The target is a bacterial transposase zinc-ribbon domain-containing protein.

Target sequence: MSDITNPIFHDEDLARAHIEKLRWPDGVVCPHCGAPKELIALVERTGKRTKPTPEGKKHRPARKGLYYCNSCREQFTVRVGTVLEKSHIPLHKWLAGFFMMCSSKKGVSAHQLHRSLKLSYKSAWFMAHRIREAMARHHD

Starting minibinder sequence: EDLIEAIRRARRILDSLPDTRRVRRLRFRLLVMQALFDAITSPEEEEIFRRRLERLEREVERAARQ

Predicted starting complex, target first:
Amino acid sequence: MSDITNPIFHDEDLARAHIEKLRWPDGVVCPHCGAPKELIALVERTGKRTKPTPEGKKHRPARKGLYYCNSCREQFTVRVGTVLEKSHIPLHKWLAGFFMMCSSKKGVSAHQLHRSLKLSYKSAWFMAHRIREAMARHHD
Amino acid sequence: EDLIEAIRRARRILDSLPDTRRVRRLRFRLLVMQALFDAITSPEEEEIFRRRLERLEREVERAARQ
């Protein structure tokens, strides 16, 4: 279990970059229509920065890995078209959950995910179900 | 080493197949295996990972025949 120290299990930006590099080794491709990287823009946040105050409020990060396809006019992230789609669970926790499943002969329970990844039990149950579904063998 | 070549081989086969839901699921499993490769640090983990990759390869080959 010492392997859970890898930064991709704890840093959301690193996890996202890692998955993007693997999914799109030759540049981003629209998961909706297949448009190549030349038609795809990284969406920068356009929200106004809050000015510094005595309370130290800071602006939000400029990027969240959101892309826009100029061909089909849809937005997407690296999650679209995967079992990770439509989930609020961070990518780094998804990777950690998959790692625990892949490195265990017995599999991983929702209880173990809840404790290890500091997820609510509902989120851990959802994750466990999705990981099992993704890893399920074809049953004849 | 050996695992990396197995991953690449499976990727090439999947790239040659129609974009069905089954193929998308297999691509995602392969993507996860690739993402986790650098996190493997023990012989026990490597053996479990190897078995899962071998199983995935067989499923990819089976999909290529259908």
């Amino acid at each position: 279990m010492s392997d859970i120290t890898n930064p991709i299990f704890h840093d959301e930006d690193l996890a996202r970059a890692h998955i993007e590099k693997l999914r799109w080794p030759d540049g981003v491709v629209c998961p909706h229509c297949g448009a190549p990287k030349e038609l795809i823009a990284l969406v920068e946040r356009t929200g106004k920065r809050t000015k510094p105050t005595p309370e130290g409020k800071k602006h939000r990060p400029a990027r969240k890995g959101l892309y826009y396809c100029n061909s089909c006019r849809e937005q997407f992230t690296v999650r679209v078209g995967t079992v990770l789609e439509k989930s609020h669970i961070p990518l780094h926790k998804w990777l950690a959950g998959f790692f625990m499943m892949c490195s265990s002969k017995k599999g991983v329970s929702a209880h173990q995910l809840h404790r290890s990844l500091k997820l609510s039990y509902k989120s851990a149950w959802f994750m466990a179900h999705r990981i099992r579904e993704a890893m399920a063998r074809h049953h004849d | 080493e050996d695992l990396i070549e197995a991953i690449r081989r499976a990727r090439r086969i999947l790239d040659s197949l129609p974009d069905t839901r089954r193929v998308r699921r297999l691509r995602f499993r392969l993507l996860v295996m690739q993402a986790l490769f650098d996190a493997i640090t023990s012989p026990e983990e490597e053996e479990i990972f190897r078995r899962r990759l071998e199983r995935l390869e067989r499923e990819v080959e089976r999909a290529a025949r259908q």

Every structure and outcome described here comes from a predictive model, and none has been measured in an experiment.

What happens when the binder's second helix takes the substitution R29E? It is disfavored by the calculation. The binder's Arg29 lies against target Ala134 and Met135, whereas the glutamate finds no lasting partner and the binder adopts a different pose. A short, negatively charged side chain is probably a poor substitute for arginine's long carbon stem on this nonpolar patch. The starting sequence remains the working design.

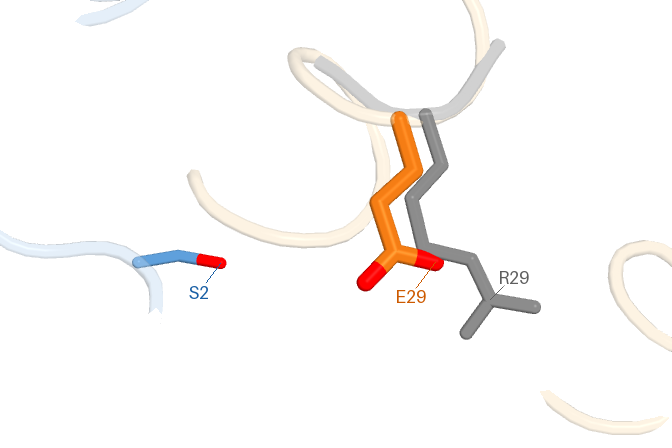
R29E is shown near target Ser2 with the old binder laid onto the new pose; in the close-ups, the old side chain is gray, the new one orange and target residues blue. Throughout, dashed lines are the polar contacts of just the one model drawn; the description keeps to bonds found in a majority of the models.

How do Q34F in the second helix and R55Y in the third fare together? The pair is expected to reduce affinity sharply and is dropped. In the working design, Gln34 rests on target Leu22, and Arg55 lies along target Arg137 despite their shared positive charge. With both aromatic rings present, the model cannot place the binder reliably, and neither substitution can be singled out as the cause.

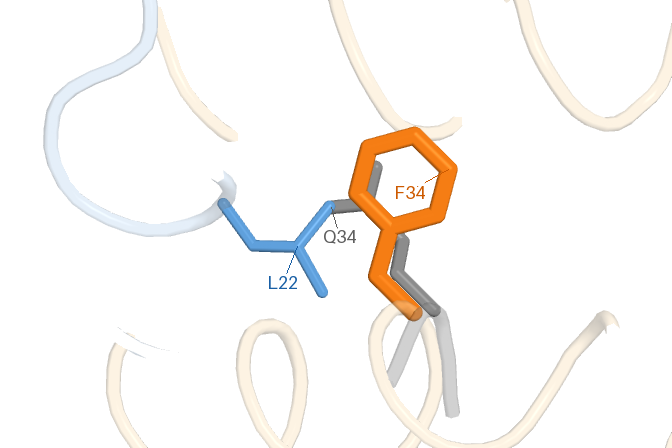
Q34F is shown with target Leu22.

What about D38I in the second helix with E59F in the third? The calculation strongly disfavors them. The binder's Asp38 only grazes target Asn6, while its Glu59 sits against target Arg137. Exchanging both acids for hydrophobic residues leaves no dependable pose. Removing negative charge from beside the target's arginine may contribute, but this round does not separate the two effects.

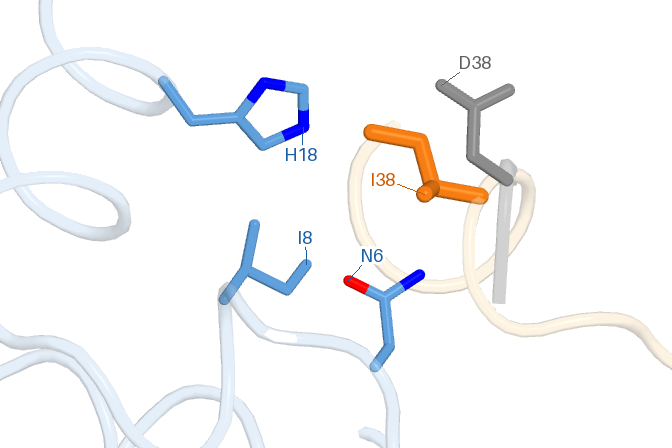
D38I is shown on the earlier design's pose with target Asn6, Ile8 and His18.

Suppose the second helix receives two methionines, R25M and F28M? A large loss of affinity is predicted. The binder's Arg25 merely brushes target Glu133 and Ala134, but its Phe28 nestles among target Thr82, Val83, Leu84, Phe98 and Ala134. The variant has no trustworthy placement. A flexible methionine plausibly fills that hydrophobic site less well than a rigid ring, although the loss of Arg25 could matter too.

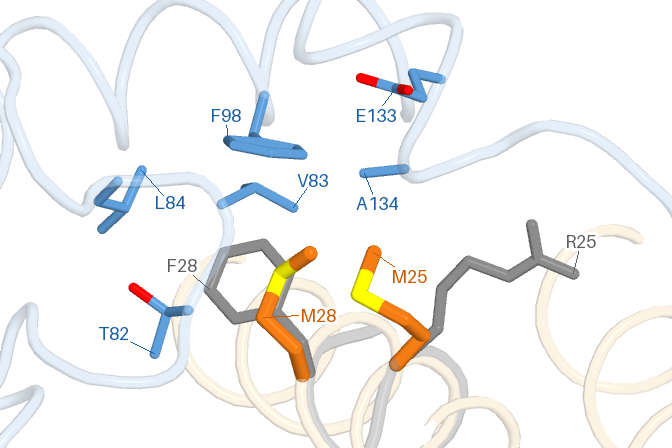
F28M and R25M are shown on the earlier design's pose with target Thr82, Val83, Leu84, Phe98, Glu133 and Ala134.

What follows from R22F and L31A, in the same helix? This pair is heavily disfavored by the calculation. Beforehand, the binder's Arg22 is just within reach of target His138, and its Leu31 covers target Leu22 and Arg23. Afterward, the model settles on no convincing complex. Alanine would leave much of the leucine's space empty, a possible explanation that cannot be disentangled from the new phenylalanine.

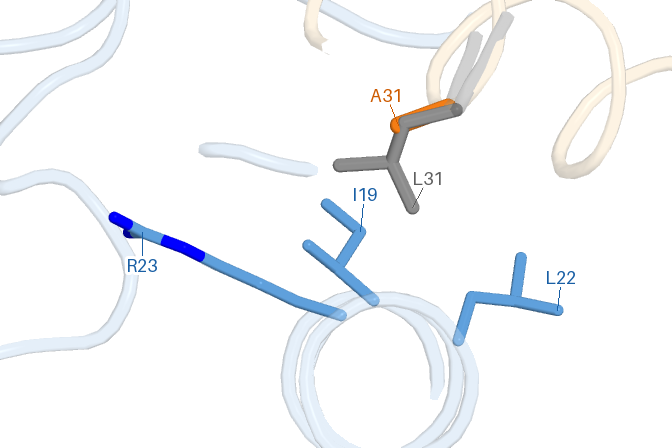
L31A is shown on the earlier design's pose with target Ile19, Leu22 and Arg23.

What does V32I do, midway along the second helix? It is expected to enhance affinity. The binder's valine leans on target Phe98, and the isoleucine keeps that same partner. It retains valine's branched shape and adds one carbon, so the likely benefit is a snugger fit against the aromatic ring. V32I becomes part of the working design.

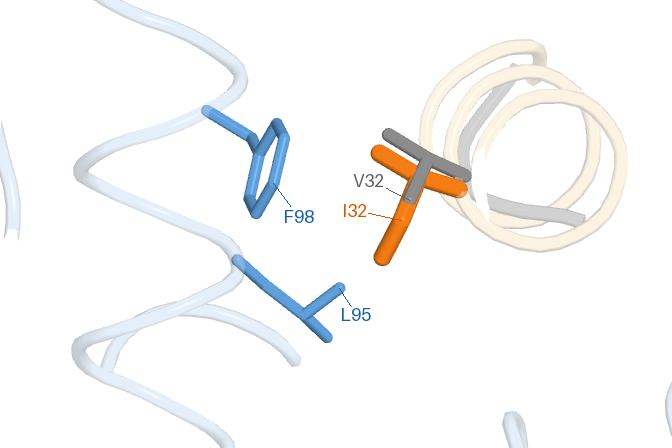
V32I is shown with target Leu95 and Phe98.

How does the calculation treat D38F on its own? It disfavors the substitution by a wide margin, and no reliable pose emerges. The binder's Asp38 has only a glancing contact with target Asn6, which does little to explain so large an effect. Both variants with a hydrophobic residue here have fared badly, suggesting that the aspartate's charge or polarity matters.

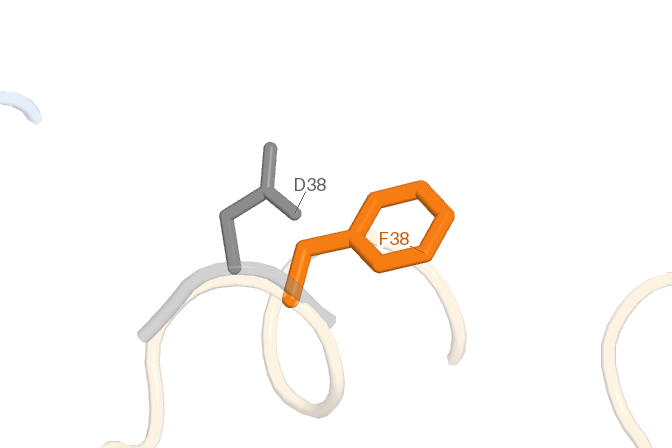
D38F is shown on the earlier design's pose, with no target residue near enough to draw.

And A39S, at the end of the second helix? Predicted affinity is essentially unchanged. The binder's Ala39 touches target Asn6, Phe9 and Phe99; serine stays against both rings and forms a hydrogen bond with Asn6. Elsewhere, contacts are traded: binder Leu36 moves from target Leu95 to Cys102, for example, and binder Arg11 loses its hydrogen bond to the backbone of target Leu22. A small polar group seems tolerated without any net benefit, and the working design keeps alanine.

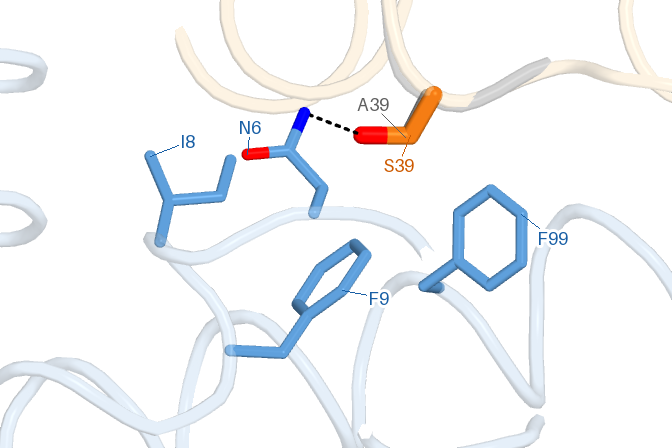
A39S is shown with target Asn6, Ile8, Phe9 and Phe99.

What is the effect of A35E, one helical turn earlier? Affinity is expected to fall steeply. The binder's Ala35 comes close enough for its backbone to hydrogen-bond with target His18, but the glutamate variant cannot be positioned with confidence. Such a close approach probably leaves little room for a longer side chain, particularly a charged one.

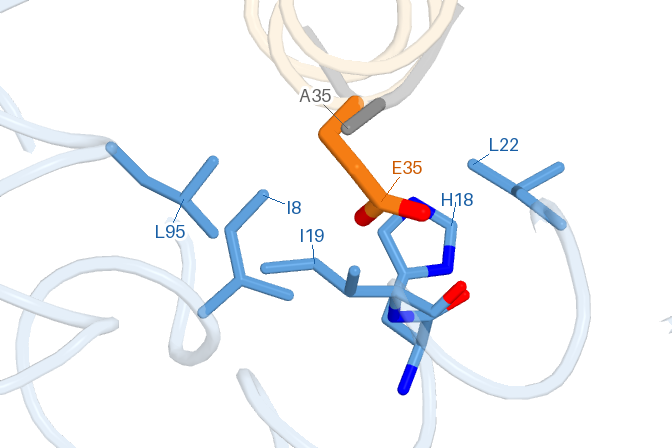
A35E is shown on the earlier design's pose with target Ile8, His18, Ile19, Leu22 and Leu95.

How does I48N fare in the third helix? The calculation favors it. The binder's Ile48 rests against target Ser103 and Lys105. Asparagine keeps those neighbors, also contacts Ser104, and hydrogen-bonds to the backbone of Ser103. Here a target helix runs into a loop, and an amide can plausibly satisfy backbone groups that isoleucine can only cover. Binder Glu45 also comes to lie on target Ser103, while binder Arg11 loses its bond to target Leu22. I48N joins V32I in the working design.

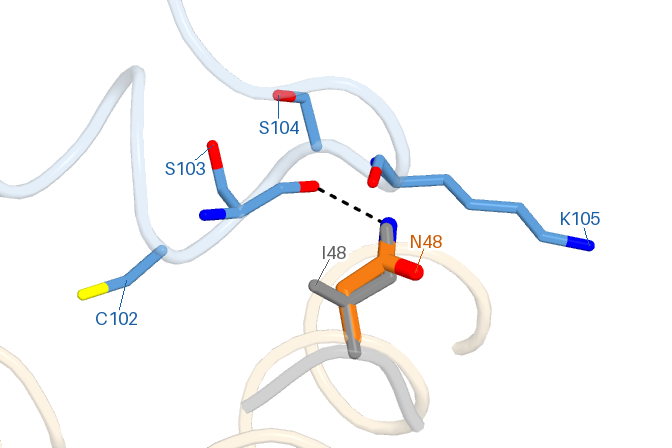
I48N is shown with target Cys102, Ser103, Ser104 and Lys105.

What if F28Y and L36Q are made together in the second helix? They are strongly disfavored by the calculation, which finds no credible pose. The binder's Phe28 occupies the site around target Val83, Leu84 and Phe98, and its Leu36 sits among target Phe9, Leu95, Phe98 and Phe99. Each substitution brings a polar group into largely hydrophobic surroundings, where it would probably lack a partner. Either or both could be responsible.

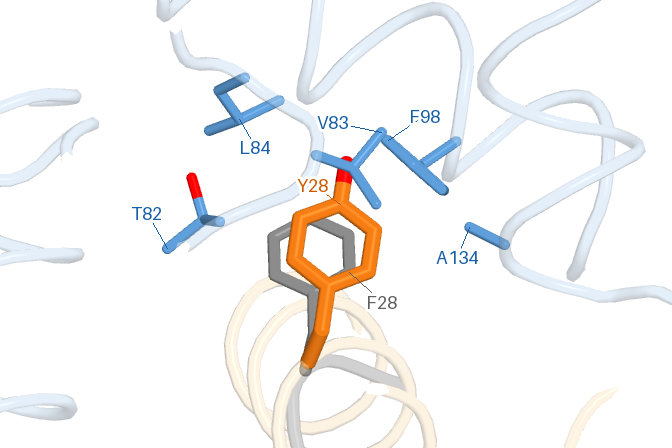
F28Y is shown on the earlier design's pose with target Thr82, Val83, Leu84, Phe98 and Ala134.

What comes of pairing R52N with R55Y in the third helix? The combination is expected to reduce affinity and is set aside. The binder's Arg52 hydrogen-bonds to the backbone of target Met101, Cys102 and Ser104, while the shorter asparagine scarcely reaches Cys102 and Met135. Binder Tyr55 still lies on target Arg137, now without a like charge. Losing contact at position 52 may outweigh that relief, though the tyrosine has also appeared only in disfavored pairs.

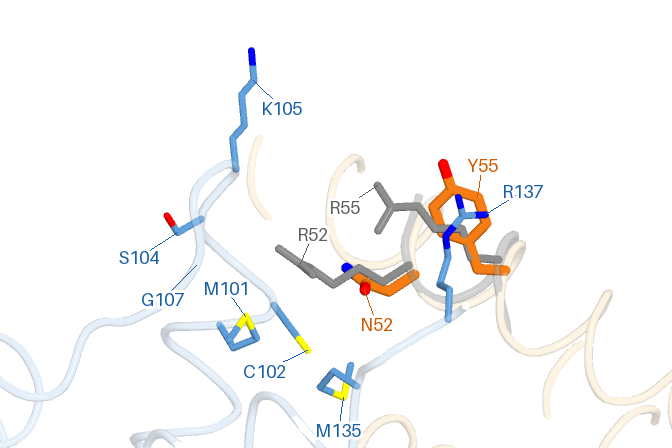
R52N and R55Y are shown with target Met101, Cys102, Ser104, Lys105, Met135 and Arg137.

Does E44A, early in the third helix, make a difference? It brings a large drop in predicted affinity. The binder's Glu44 hardly meets target Ser103, and alanine has no consistent contact at all. Yet the pose shifts, separating binder Leu36 from target Leu95 and binder Phe49 from target Cys102. The glutamate's own slight contact does not account for this.

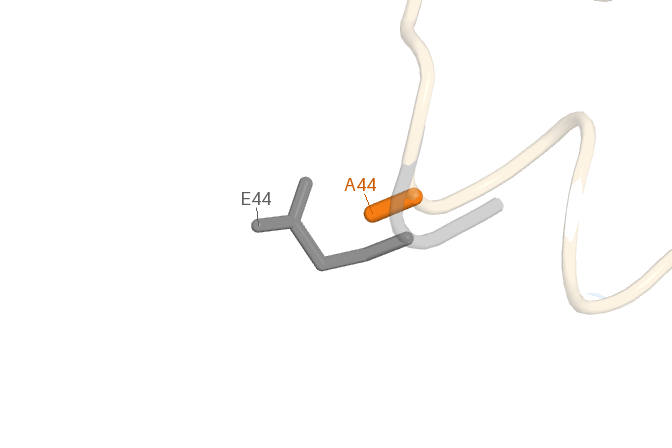
E44A is shown, with no target residue near enough to draw.

What does the calculation make of A35I? It disfavors the substitution severely. Where the binder's Ala35 allowed a backbone hydrogen bond to target His18, isoleucine instead contacts target Phe98, with the binder in a different pose. Since a charged and a hydrophobic replacement have both done poorly, size is the likeliest constraint at this position.

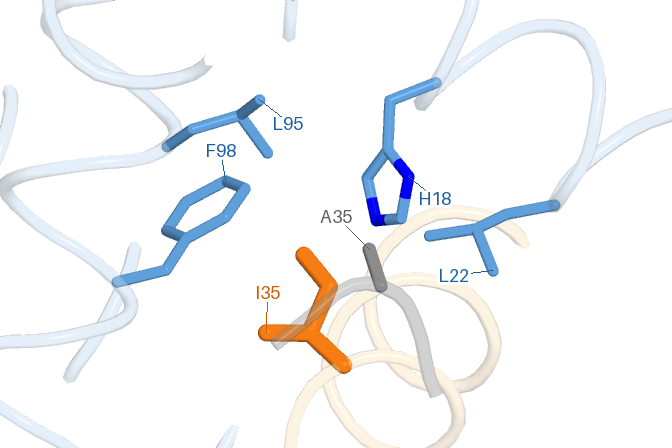
A35I is shown with target His18, Leu22, Leu95 and Phe98.

How about E44L? Affinity is expected to be much lower. The faint contact with target Ser103 disappears, the leucine finds no regular partner, and the pose shifts. Binder Ile32 gains target Leu95, but binder Phe28, Ala35 and Ala39 lose their links to target Thr82, His18 and Asn6, respectively. With two nonpolar replacements disfavored, Glu44 may act indirectly, perhaps through its charge or by steadying the start of its helix.

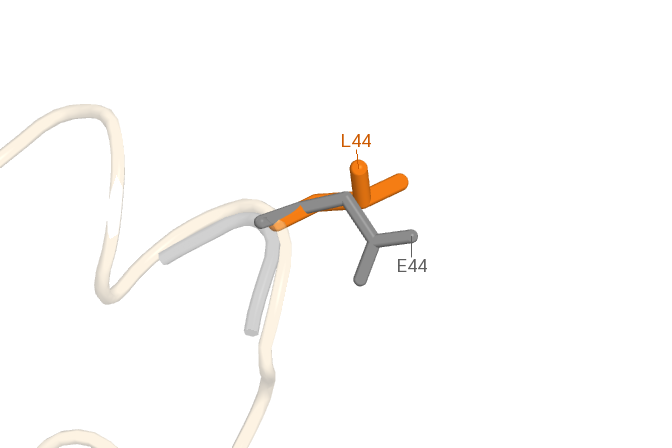
E44L is shown with the old binder laid onto the new pose and no target residue near enough to draw.

What happens with I40Y, in the loop between the second and third helices? The calculation comes down heavily against it. The binder's Ile40 only skims target Phe99, whereas tyrosine presses against it. The pose shifts, however: although binder Ile32 picks up target Leu95, binder Ala39 leaves target Asn6 and Phe9, and binder Glu45 leaves Phe99. The bulky ring appears to make its contact by displacing its neighbors.

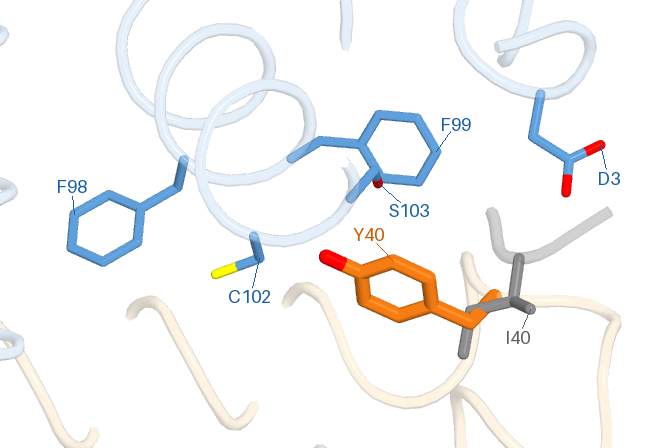
I40Y is shown with target Asp3, Phe98, Phe99, Cys102 and Ser103.

What is the outcome when R29L in the second helix accompanies R52H in the third? Together they are expected to enhance affinity. The binder's Leu29 keeps the contacts with target Ala134 and Met135, a nonpolar patch that should suit it. Its His52 gives up arginine's backbone hydrogen bonds and settles against target Cys102 and Met135, so those bonds appear dispensable if packing replaces them.

Binder Arg11 also regains its bond to target Leu22, while binder Phe28 and Asn48 lose touch with target Ala134 and Lys105, respectively. Removing two positive charges near a basic stretch of the target may help, but neither substitution can be credited alone. Both enter the working design.

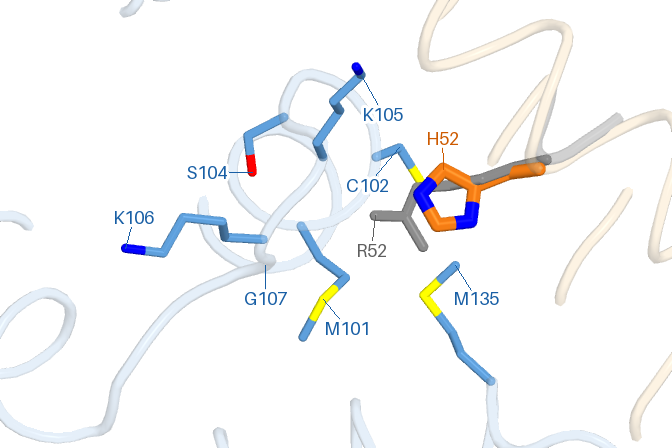
R52H is shown with target Met101, Cys102, Ser104, Lys105 and Met135.

How do L31I in the second helix and T41R in the following loop perform? The calculation is about neutral on the pair. At binder position 31, isoleucine keeps the contact with target Arg23 but loses Leu22. At position 41, arginine touches target Asp3 as threonine did and adds a salt bridge to it, while binder Glu45 slips off target Phe99. The gain and losses may cancel, and the working design stays as it is.

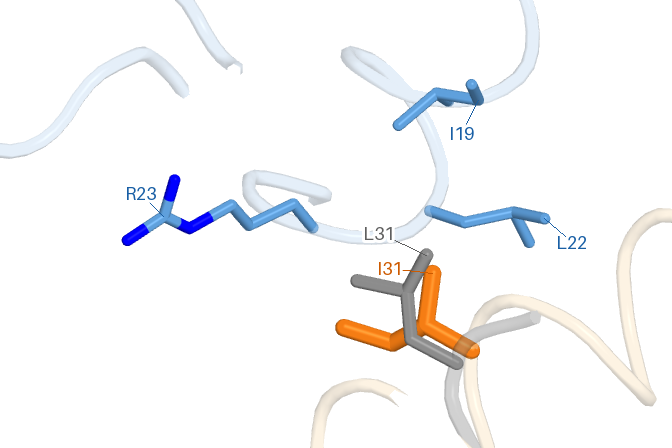
L31I is shown with target Ile19, Leu22 and Arg23.

The best design overall carries R29L, V32I, I48N and R52H. It has a confidently modelled interface, and its predicted affinity is far above that of the starting binder.

Final sequence: EDLIEAIRRARRILDSLPDTRRVRRLRFLLLIMQALFDAITSPEEEENFRRHLERLEREVERAARQ

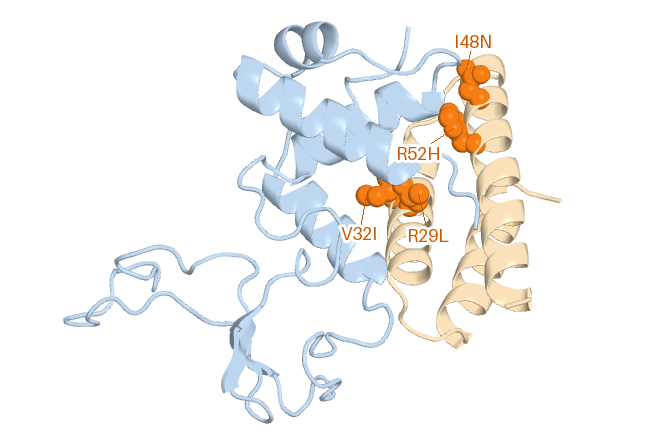
The final complex is shown with the target in pale blue, the binder in pale orange and side chains that differ from the start as orange spheres.

What, then, does this target want from a binder? The predictions favor a closely fitted hydrophobic face on the binder's second helix. Phe28 fills the site at target Val83, Leu84 and Phe98; Ile32 meets target Phe98; and Leu36 lies among target Phe9, Leu95, Phe98 and Phe99. On either side, binder Leu29 covers target Ala134 and Met135, and binder Leu31 covers target Leu22 and Arg23. Position 35 is best kept as alanine, close to target His18, while position 39 accepts either alanine or serine.

On the binder's third helix, the predictions favor a polar amide at position 48 to bond with the backbone of target Ser103. Beside it, binder Phe49 lies against target Phe99 and Cys102, and His52, favored together with Leu29, against target Cys102 and Met135.

The calculations argue against larger side chains at binder position 35, tyrosine at 40, glutamate at 29, and nonpolar replacements for Asp38 or Glu44, even though those acids hardly touch the target. Changing Phe28 or Leu36 also looks risky, although the evidence comes only from paired substitutions. An added hydrogen bond, salt bridge or ring contact is not enough in itself: the favored substitutions improve the local fit while leaving the hydrophobic face seated.